# Shaping a minibinder against a MurR/RpiR family regulator

The starting design is a 71-residue minibinder whose N-terminal loop and first helix lie against the target, with a small contribution from its second helix. The target is a MurR/RpiR family transcriptional regulator from Bacillaceae, or possibly one domain of it.

Target sequence: MFLKWEDEEEEISQSYIGTLTHDLEATLKHLQDKNFDEICEVIDKSDRIFVYGTGSAQLNAAHELQRAFIVQHRYLTIIHDETKFEVILPDLRPTDLMIIISLSGDTSTLIPKIQKLVAKGIPFISITNMKNNNLARMTPHNLYATTTSVPTNSGINYTSLASFFIVGEVLASQYLEYKEHKRKK

Starting binder: DFFDYFSEVDFDNMTDADLLERFNFLTYRFELLQQILEENGDDDPELRQRLENTFAQLERVFEEMIERAAQ

Structure prediction before any mutation:
Amino acid sequence: MFLKWEDEEEEISQSYIGTLTHDLEATLKHLQDKNFDEICEVIDKSDRIFVYGTGSAQLNAAHELQRAFIVQHRYLTIIHDETKFEVILPDLRPTDLMIIISLSGDTSTLIPKIQKLVAKGIPFISITNMKNNNLARMTPHNLYATTTSVPTNSGINYTSLASFFIVGEVLASQYLEYKEHKRKK
Amino acid sequence: DFFDYFSEVDFDNMTDADLLERFNFLTYRFELLQQILEENGDDDPELRQRLENTFAQLERVFEEMIERAAQ
Repeated sequence: MFLKWEDEEEEISQSYIGTLTHDLEATLKHLQDKNFDEICEVIDKSDRIFVYGTGSAQLNAAHELQRAFIVQHRYLTIIHDETKFEVILPDLRPTDLMIIISLSGDTSTLIPKIQKLVAKGIPFISITNMKNNNLARMTPHNLYATTTSVPTNSGINYTSLASFFIVGEVLASQYLEYKEHKRKK
Repeated sequence: DFFDYFSEVDFDNMTDADLLERFNFLTYRFELLQQILEENGDDDPELRQRLENTFAQLERVFEEMIERAAQ
């Protein structure tokens, strides 16, 4: 398995594909080392699950997460914008779960809303870029994606968020395994 | 007893890194709740209960960390 990768690594590391390959491998390695028992338990015990993404790519990852969980009979409600988040926030209960997908984890308008969740004892799962960030400090339930910002000739940096989709897929598969293990008892 | 998701923790399946992450979160939550109570004048029994529960959990996590370090 791994010996083919040495030739592919040299070829891939000299391209945008090489950067993406590294990001995906780093993301998967970190996830392989994570213990999912607590995260899966909070998902399993929650009454309602809401997902919020801080940008368009994060919302696309939220939609994919929603699709991956529906076959497991867990139904995720997507919060599509900041205004909707403000409307829903007073109605959230400690038996609810929020999943928050944010590249930086430092979106200034998000932090005060999350502080309200923490104070009310409402659990949330953070999915952020692999770095120290304010969102991840506010929950014991953190998942990380590795991303690389690549400069372009236009002066605008590009960052692939494909790793966030991988985090979502791993979370869904880990919850499936959790439920199958729980069912056998 | 007031329901609070963060009032229970099971140490059996937590690594040392998990414990440290939980300790840092509980410390953050304790400081946040304390600040809110000071700003609102301490007339919120539910918030006081959440603060007390958070402190109790922080103590349990800290004691577990000390116990593991003594091994």

All structures here are computed, and each verdict on binding comes from a predicted score for the interface, with nothing measured. Every mutant makes several swaps in the working design, the best binder so far.

## The N-terminal loop and its neighbours

What follows from Phe3 to Lys, Phe6 to His and Leu47 to Phe? Phe3 rests on the target's Pro94 and Thr95, Phe6 covers its Gly121, Ile122, Pro123 and Pro140, and Leu47 grazes its Ala119.

The modelled interface deteriorates sharply. The binder shifts, none of the new residues holds a contact, and its Tyr5 leaves target Val42 and His141. Polar side chains probably suit this largely nonpolar surface poorly.

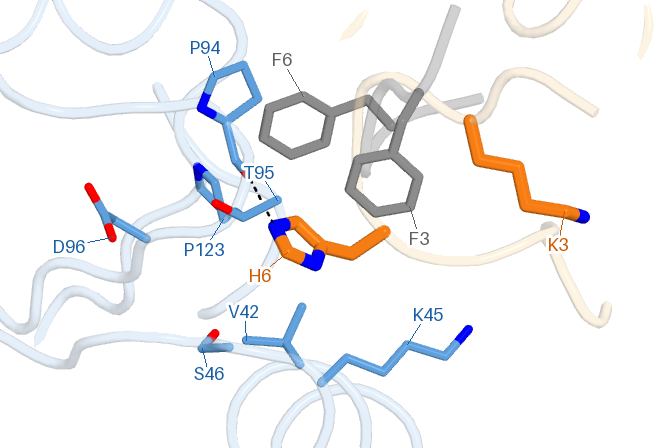
Phe6 to His and Phe3 to Lys near target Pro94, Thr95 and Pro123, with the old binder overlaid on the new pose, old side chains gray, new ones orange and target residues blue. Throughout, dashed lines are the polar contacts of just the one model drawn; the text goes by what most predictions agree on, which may be fewer bonds.

How does the starting design take Tyr5 to Leu, Phe6 to Leu and Phe25 to Val? Beside Phe6, Tyr5 touches target Val42 and Pro123 and hydrogen-bonds to His141. Phe25, in the first helix, spans target Val118, Met138, Thr139 and Pro140.

This mutant is far inferior by the score. In a shifted pose, neither leucine engages, while Val25 meets target Arg137, Thr139 and Pro140. All the replacements are hydrophobic, so the size and flatness of the rings may matter.

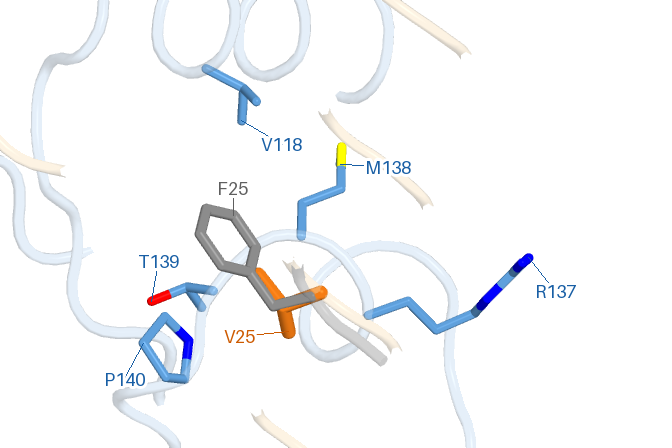
Phe25 to Val beside target Val118 and Arg137 through Pro140.

What about Phe6 to Met, Leu32 to Phe and Arg50 to Tyr? Phe6 covers the target's Pro123 patch, Leu32 in the first helix meets its Gln115 and Val118, and Arg50 in the second touches its Lys120 and hydrogen-bonds to its Ala119 backbone.

The swaps are predicted to destabilize the complex severely, so the starting design stays. No reliable pose emerges. Losing the loop's ring or crowding the target with new rings could be responsible.

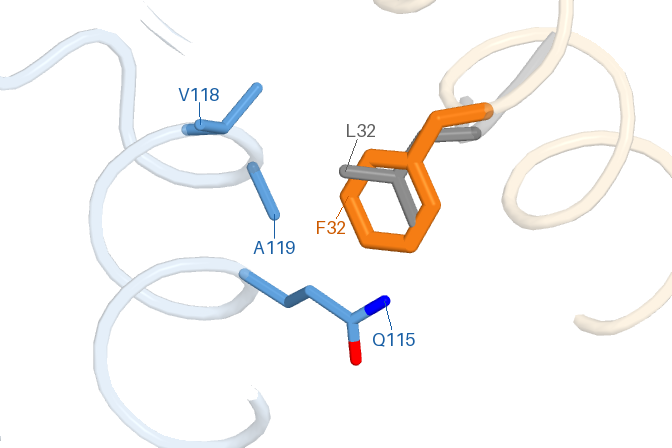
Leu32 to Phe with target Gln115, Val118 and Ala119.

## Around the first helix

Suppose the first helix takes Asp18 to Gln, Arg22 to His and Asn24 to Arg: what happens? Asp18 brushes target Asn35, Arg22 forms a salt bridge with target Glu38 and leans on Pro140, and Asn24 has no lasting contact.

The modelled interface improves, and this becomes the working design. His22 lies against target Glu38 and Pro140, hydrogen-bonding to the former, while Gln18 skims Asn35 and Glu38 and Arg24 stays free. The binder's Glu21 gains contact with Pro140, although Phe3 loosens and Tyr5 loses its bond to target His141. Histidine may help by combining a compact ring with a hydrogen bond, but its share cannot be separated.

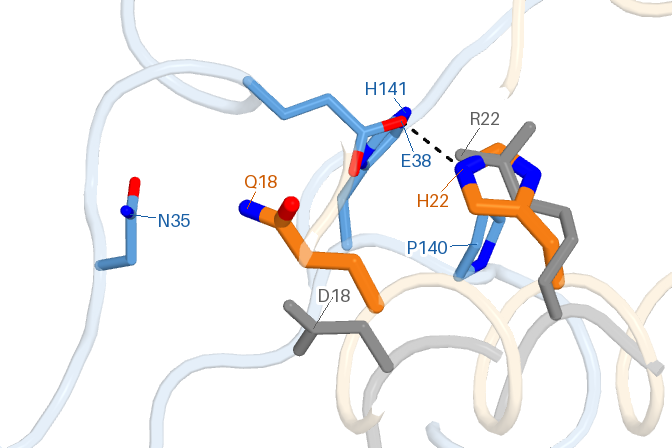
Arg22 to His and Asp18 to Gln near target Asn35, Glu38 and Pro140.

What comes of Tyr5 to Arg, Glu21 to Asn, Phe25 to Ile and Leu32 to Tyr? Tyr5 lies on target Val42 and Pro123, and Glu21 touches target Pro140 and hydrogen-bonds to Asn142. Phe25 and Leu32 share target Val118.

The combination is predicted to diminish binding greatly, and the binder cannot be placed with confidence. Removing the rings at 5 and 25 is again a plausible cause.

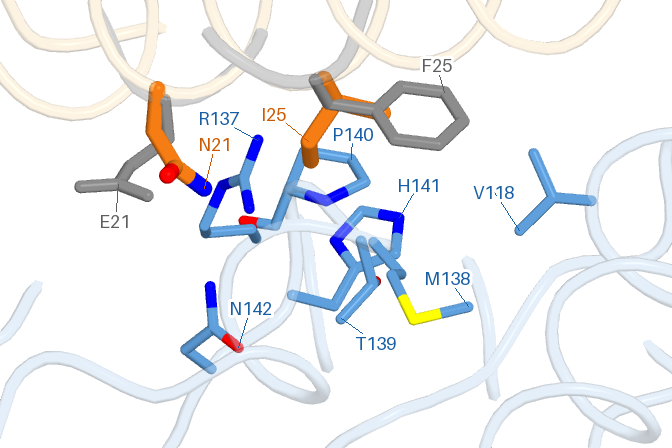
Phe25 to Ile and Glu21 to Asn, overlaid on the earlier pose near target Val118, Pro140 and Asn142.

How do Phe6 to Tyr, Phe30 to Lys and Glu39 to Ala fare? Phe6 now contacts target Gly121 through Pro123, while the other two, in the first helix, have no steady target partner.

They are predicted to be highly damaging, leaving the pose uncertain. The added hydroxyl may fit badly against the target, or losing Phe30 may weaken the binder's own fold.

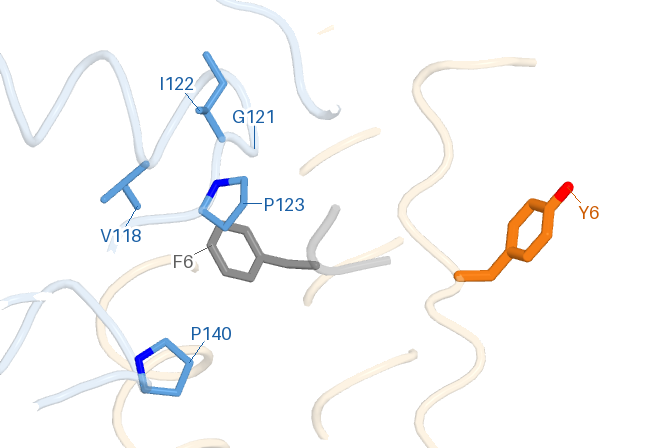
Phe6 to Tyr, overlaid on the earlier pose beside target Gly121, Ile122 and Pro123.

What is the effect of Phe25 to Leu, Tyr28 to Lys and Leu33 to His? Along this helix face, Phe25 covers the target's Val118 and Met138 through Pro140, Tyr28 touches its Met138 and hydrogen-bonds to its Gln115, and Leu33 meets its Ala119.

By the score, the mutant is much inferior. It has no dependable pose, perhaps because a broad nonpolar face has become smaller and more polar.

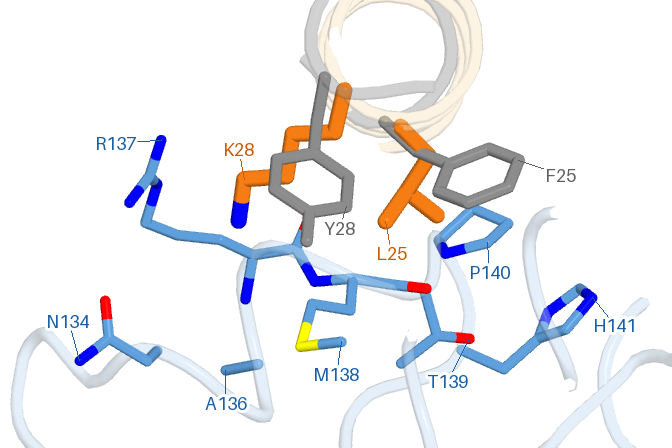
Phe25 to Leu and Tyr28 to Lys, overlaid on the earlier pose by target Arg137 through Pro140.

Where do Glu21 to Asp, Arg29 to Lys and Ile36 to Ala lead? Glu21 reaches target Pro140 and Asn142, Arg29 hydrogen-bonds to the target backbone at Val118 and Ala119, and Ile36 just reaches that alanine.

The modelled interface deteriorates badly, with no trustworthy placement. Each swap shortens a side chain, and lysine may be unable to bridge backbone carbonyls as arginine's forked tip can.

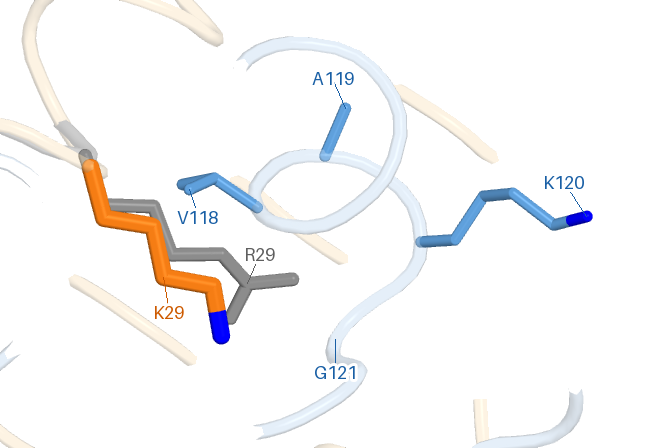
Arg29 to Lys, overlaid on the earlier pose beside target Val118 through Gly121.

## The rim of the interface

What do Phe3 to Ile, Glu8 to Asp and Glu59 to Val do? Phe3 now only grazes target Pro94. Glu8 in the loop and Glu59 in the second helix make no steady contact.

These swaps are predicted to boost binding and are carried forward. Ile3 brushes target Pro94 and Lys120, and the other two remain unengaged. Elsewhere, Phe6 regains target Pro140, Tyr28 adds target Val118, and Glu21 forms a salt bridge with target Lys34. The benefit may therefore be indirect.

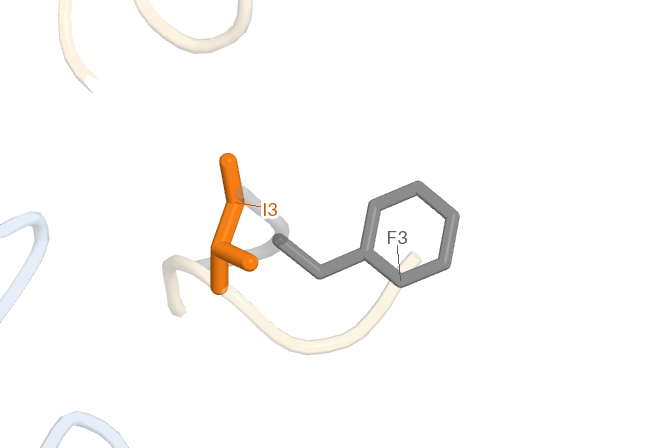
Phe3 to Ile, with no target residue near enough to draw.

How does the new working design respond to Ser7 to Ala and Asp12 to Thr in the loop, with Gln35 to Glu in the first helix? None of these residues holds on to the target.

The predicted complex is strongly destabilized and has no clear pose. The contacts do not explain why.

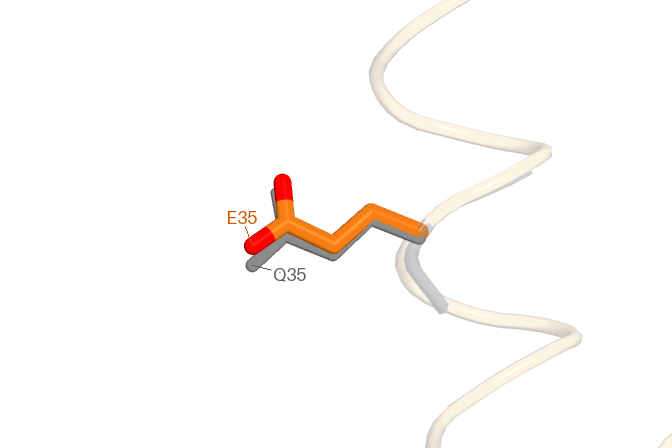
Gln35 to Glu, overlaid on the earlier pose, with no target residue in drawing range.

What results from Gln18 to Glu, Glu21 to Ile and Leu32 to Gln? Gln18 skims the target's Asn35 and Glu38, Glu21 engages its Lys34, Pro140 and Asn142, and Leu32 sits on its Gln115 and Val118.

Predicted binding diminishes steeply, and no convincing arrangement appears. A negative charge near Glu38 and a polar amide against Val118 are both possible culprits.

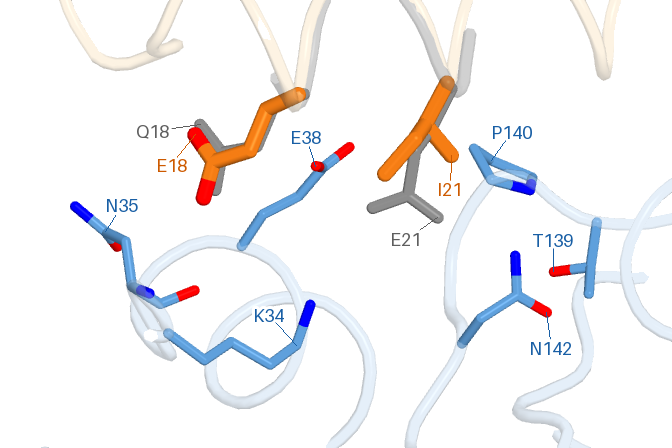
Glu21 to Ile and Gln18 to Glu, overlaid on the earlier pose near target Lys34, Glu38 and Pro140.

And Phe2 to Tyr, Met14 to Trp, Thr15 to Asp and Arg29 to Lys? In the loop, Phe2 lies on the target's Pro94 and Thr95, Met14 on its Glu38 and Thr15 on its Asn35. Arg29 still bonds to the target backbone.

This set is predicted to be very damaging, with the pose unresolved. Lys29 has now appeared in two poor mutants, which suggests a need for arginine without isolating it.

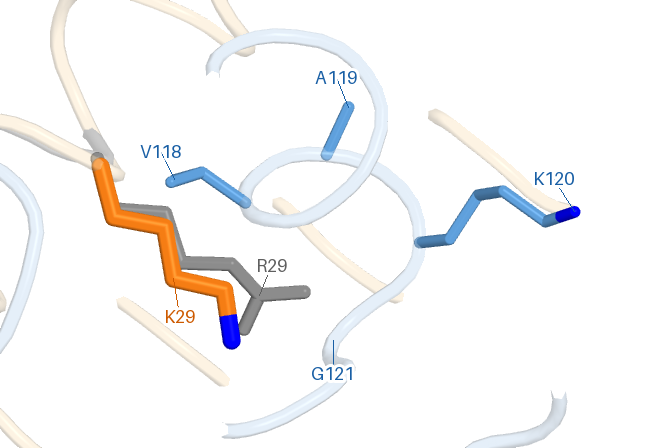
Arg29 to Lys, overlaid on the earlier pose near target Val118 and Ala119.

What happens with Phe2 to Asp, Met14 to Phe and Tyr28 to Phe? Phe2 and Met14 sit as before, while Tyr28 hydrogen-bonds to target Gln115 and touches Val118, Arg137 and Met138.

The result is far inferior by the score and lacks a reliable pose. Position 28 loses only its hydroxyl, so charge at 2 or a rigid ring at 14 could matter at least as much.

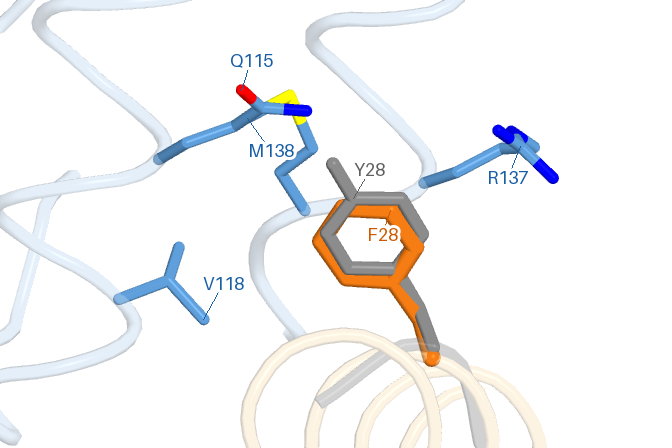
Tyr28 to Phe, overlaid on the earlier pose with target Gln115, Val118 and Met138.

## The binder's outer surface

How do Asp1 to Ser, Asp43 to Lys, Leu47 to Asp and Glu67 to Lys play out? The first two lie in loops and the others in the second helix. Only Leu47 reaches the target, faintly, at Ala119.

Together they are predicted to be advantageous, and they join the working design. Ser1 brushes target Pro94, the others make no steady contact, and Leu32 gains target Ala119. Glu21 loses its bonds to target Lys34 and Asn142, so those appear dispensable. The binder's reduced negative charge might help, but the contacts offer little explanation.

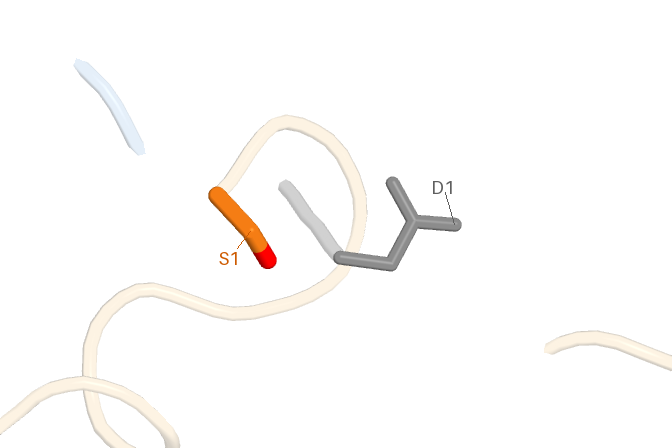
Asp1 to Ser, with the old binder overlaid on the new pose and no target residue near enough to draw.

What of Leu20 to Glu in the first helix, with Glu52 to Ala and Arg60 to Lys in the second? None has a lasting target contact.

The swaps are predicted to be tolerated, scoring about the same, and are not kept. The new residues also stay clear of the target. Phe6 loses target Pro140 and Tyr28 its hydrogen bond to target Gln115, suggesting that neither contact is essential.

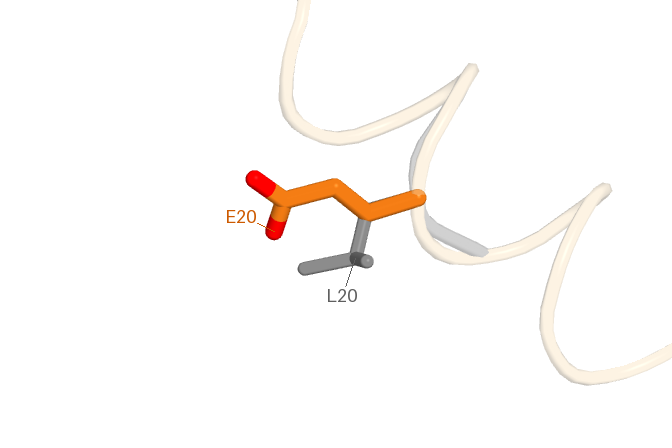
Leu20 to Glu, with no target residue in drawing range.

## What the target wants

The best design is far superior to the start by the score and has a confidently predicted interface. It carries Asp1 to Ser, Phe3 to Ile, Glu8 to Asp, Asp18 to Gln, Arg22 to His, Asn24 to Arg, Asp43 to Lys, Leu47 to Asp, Glu59 to Val and Glu67 to Lys.

Final binder: SFIDYFSDVDFDNMTDAQLLEHFRFLTYRFELLQQILEENGDKDPEDRQRLENTFAQLVRVFEEMIKRAAQ

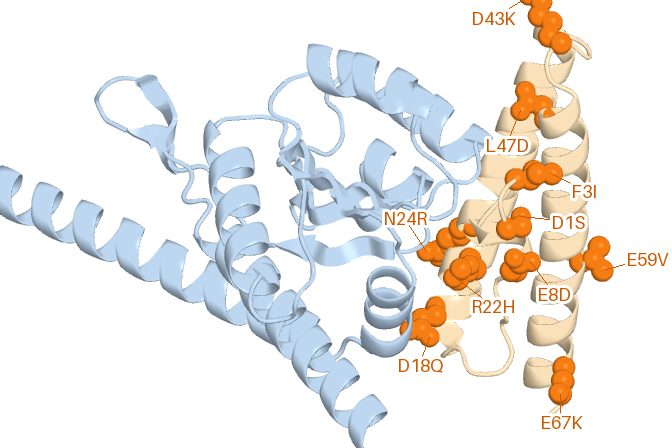
The final complex, with the target pale blue, the binder pale orange and side chains that differ from the start as orange spheres.

The predictions favor keeping the binder's aromatic Tyr5 and Phe6 around target Pro123, and Phe25 and Tyr28 over target Val118 and Met138. They also favor leucines at 32 and 33 against target Ala119, Arg29 donating hydrogen bonds to the nearby target backbone, and a compact polar ring, His22, at target Glu38 and Pro140.

Because the swaps came in groups, each preference is an inference. Still, the predictions argue against shrinking the central rings, making the nonpolar face polar, or assuming that lysine can replace Arg29. They favor varying the rim and outer surface while preserving the centre, although even swaps without target contacts can be costly.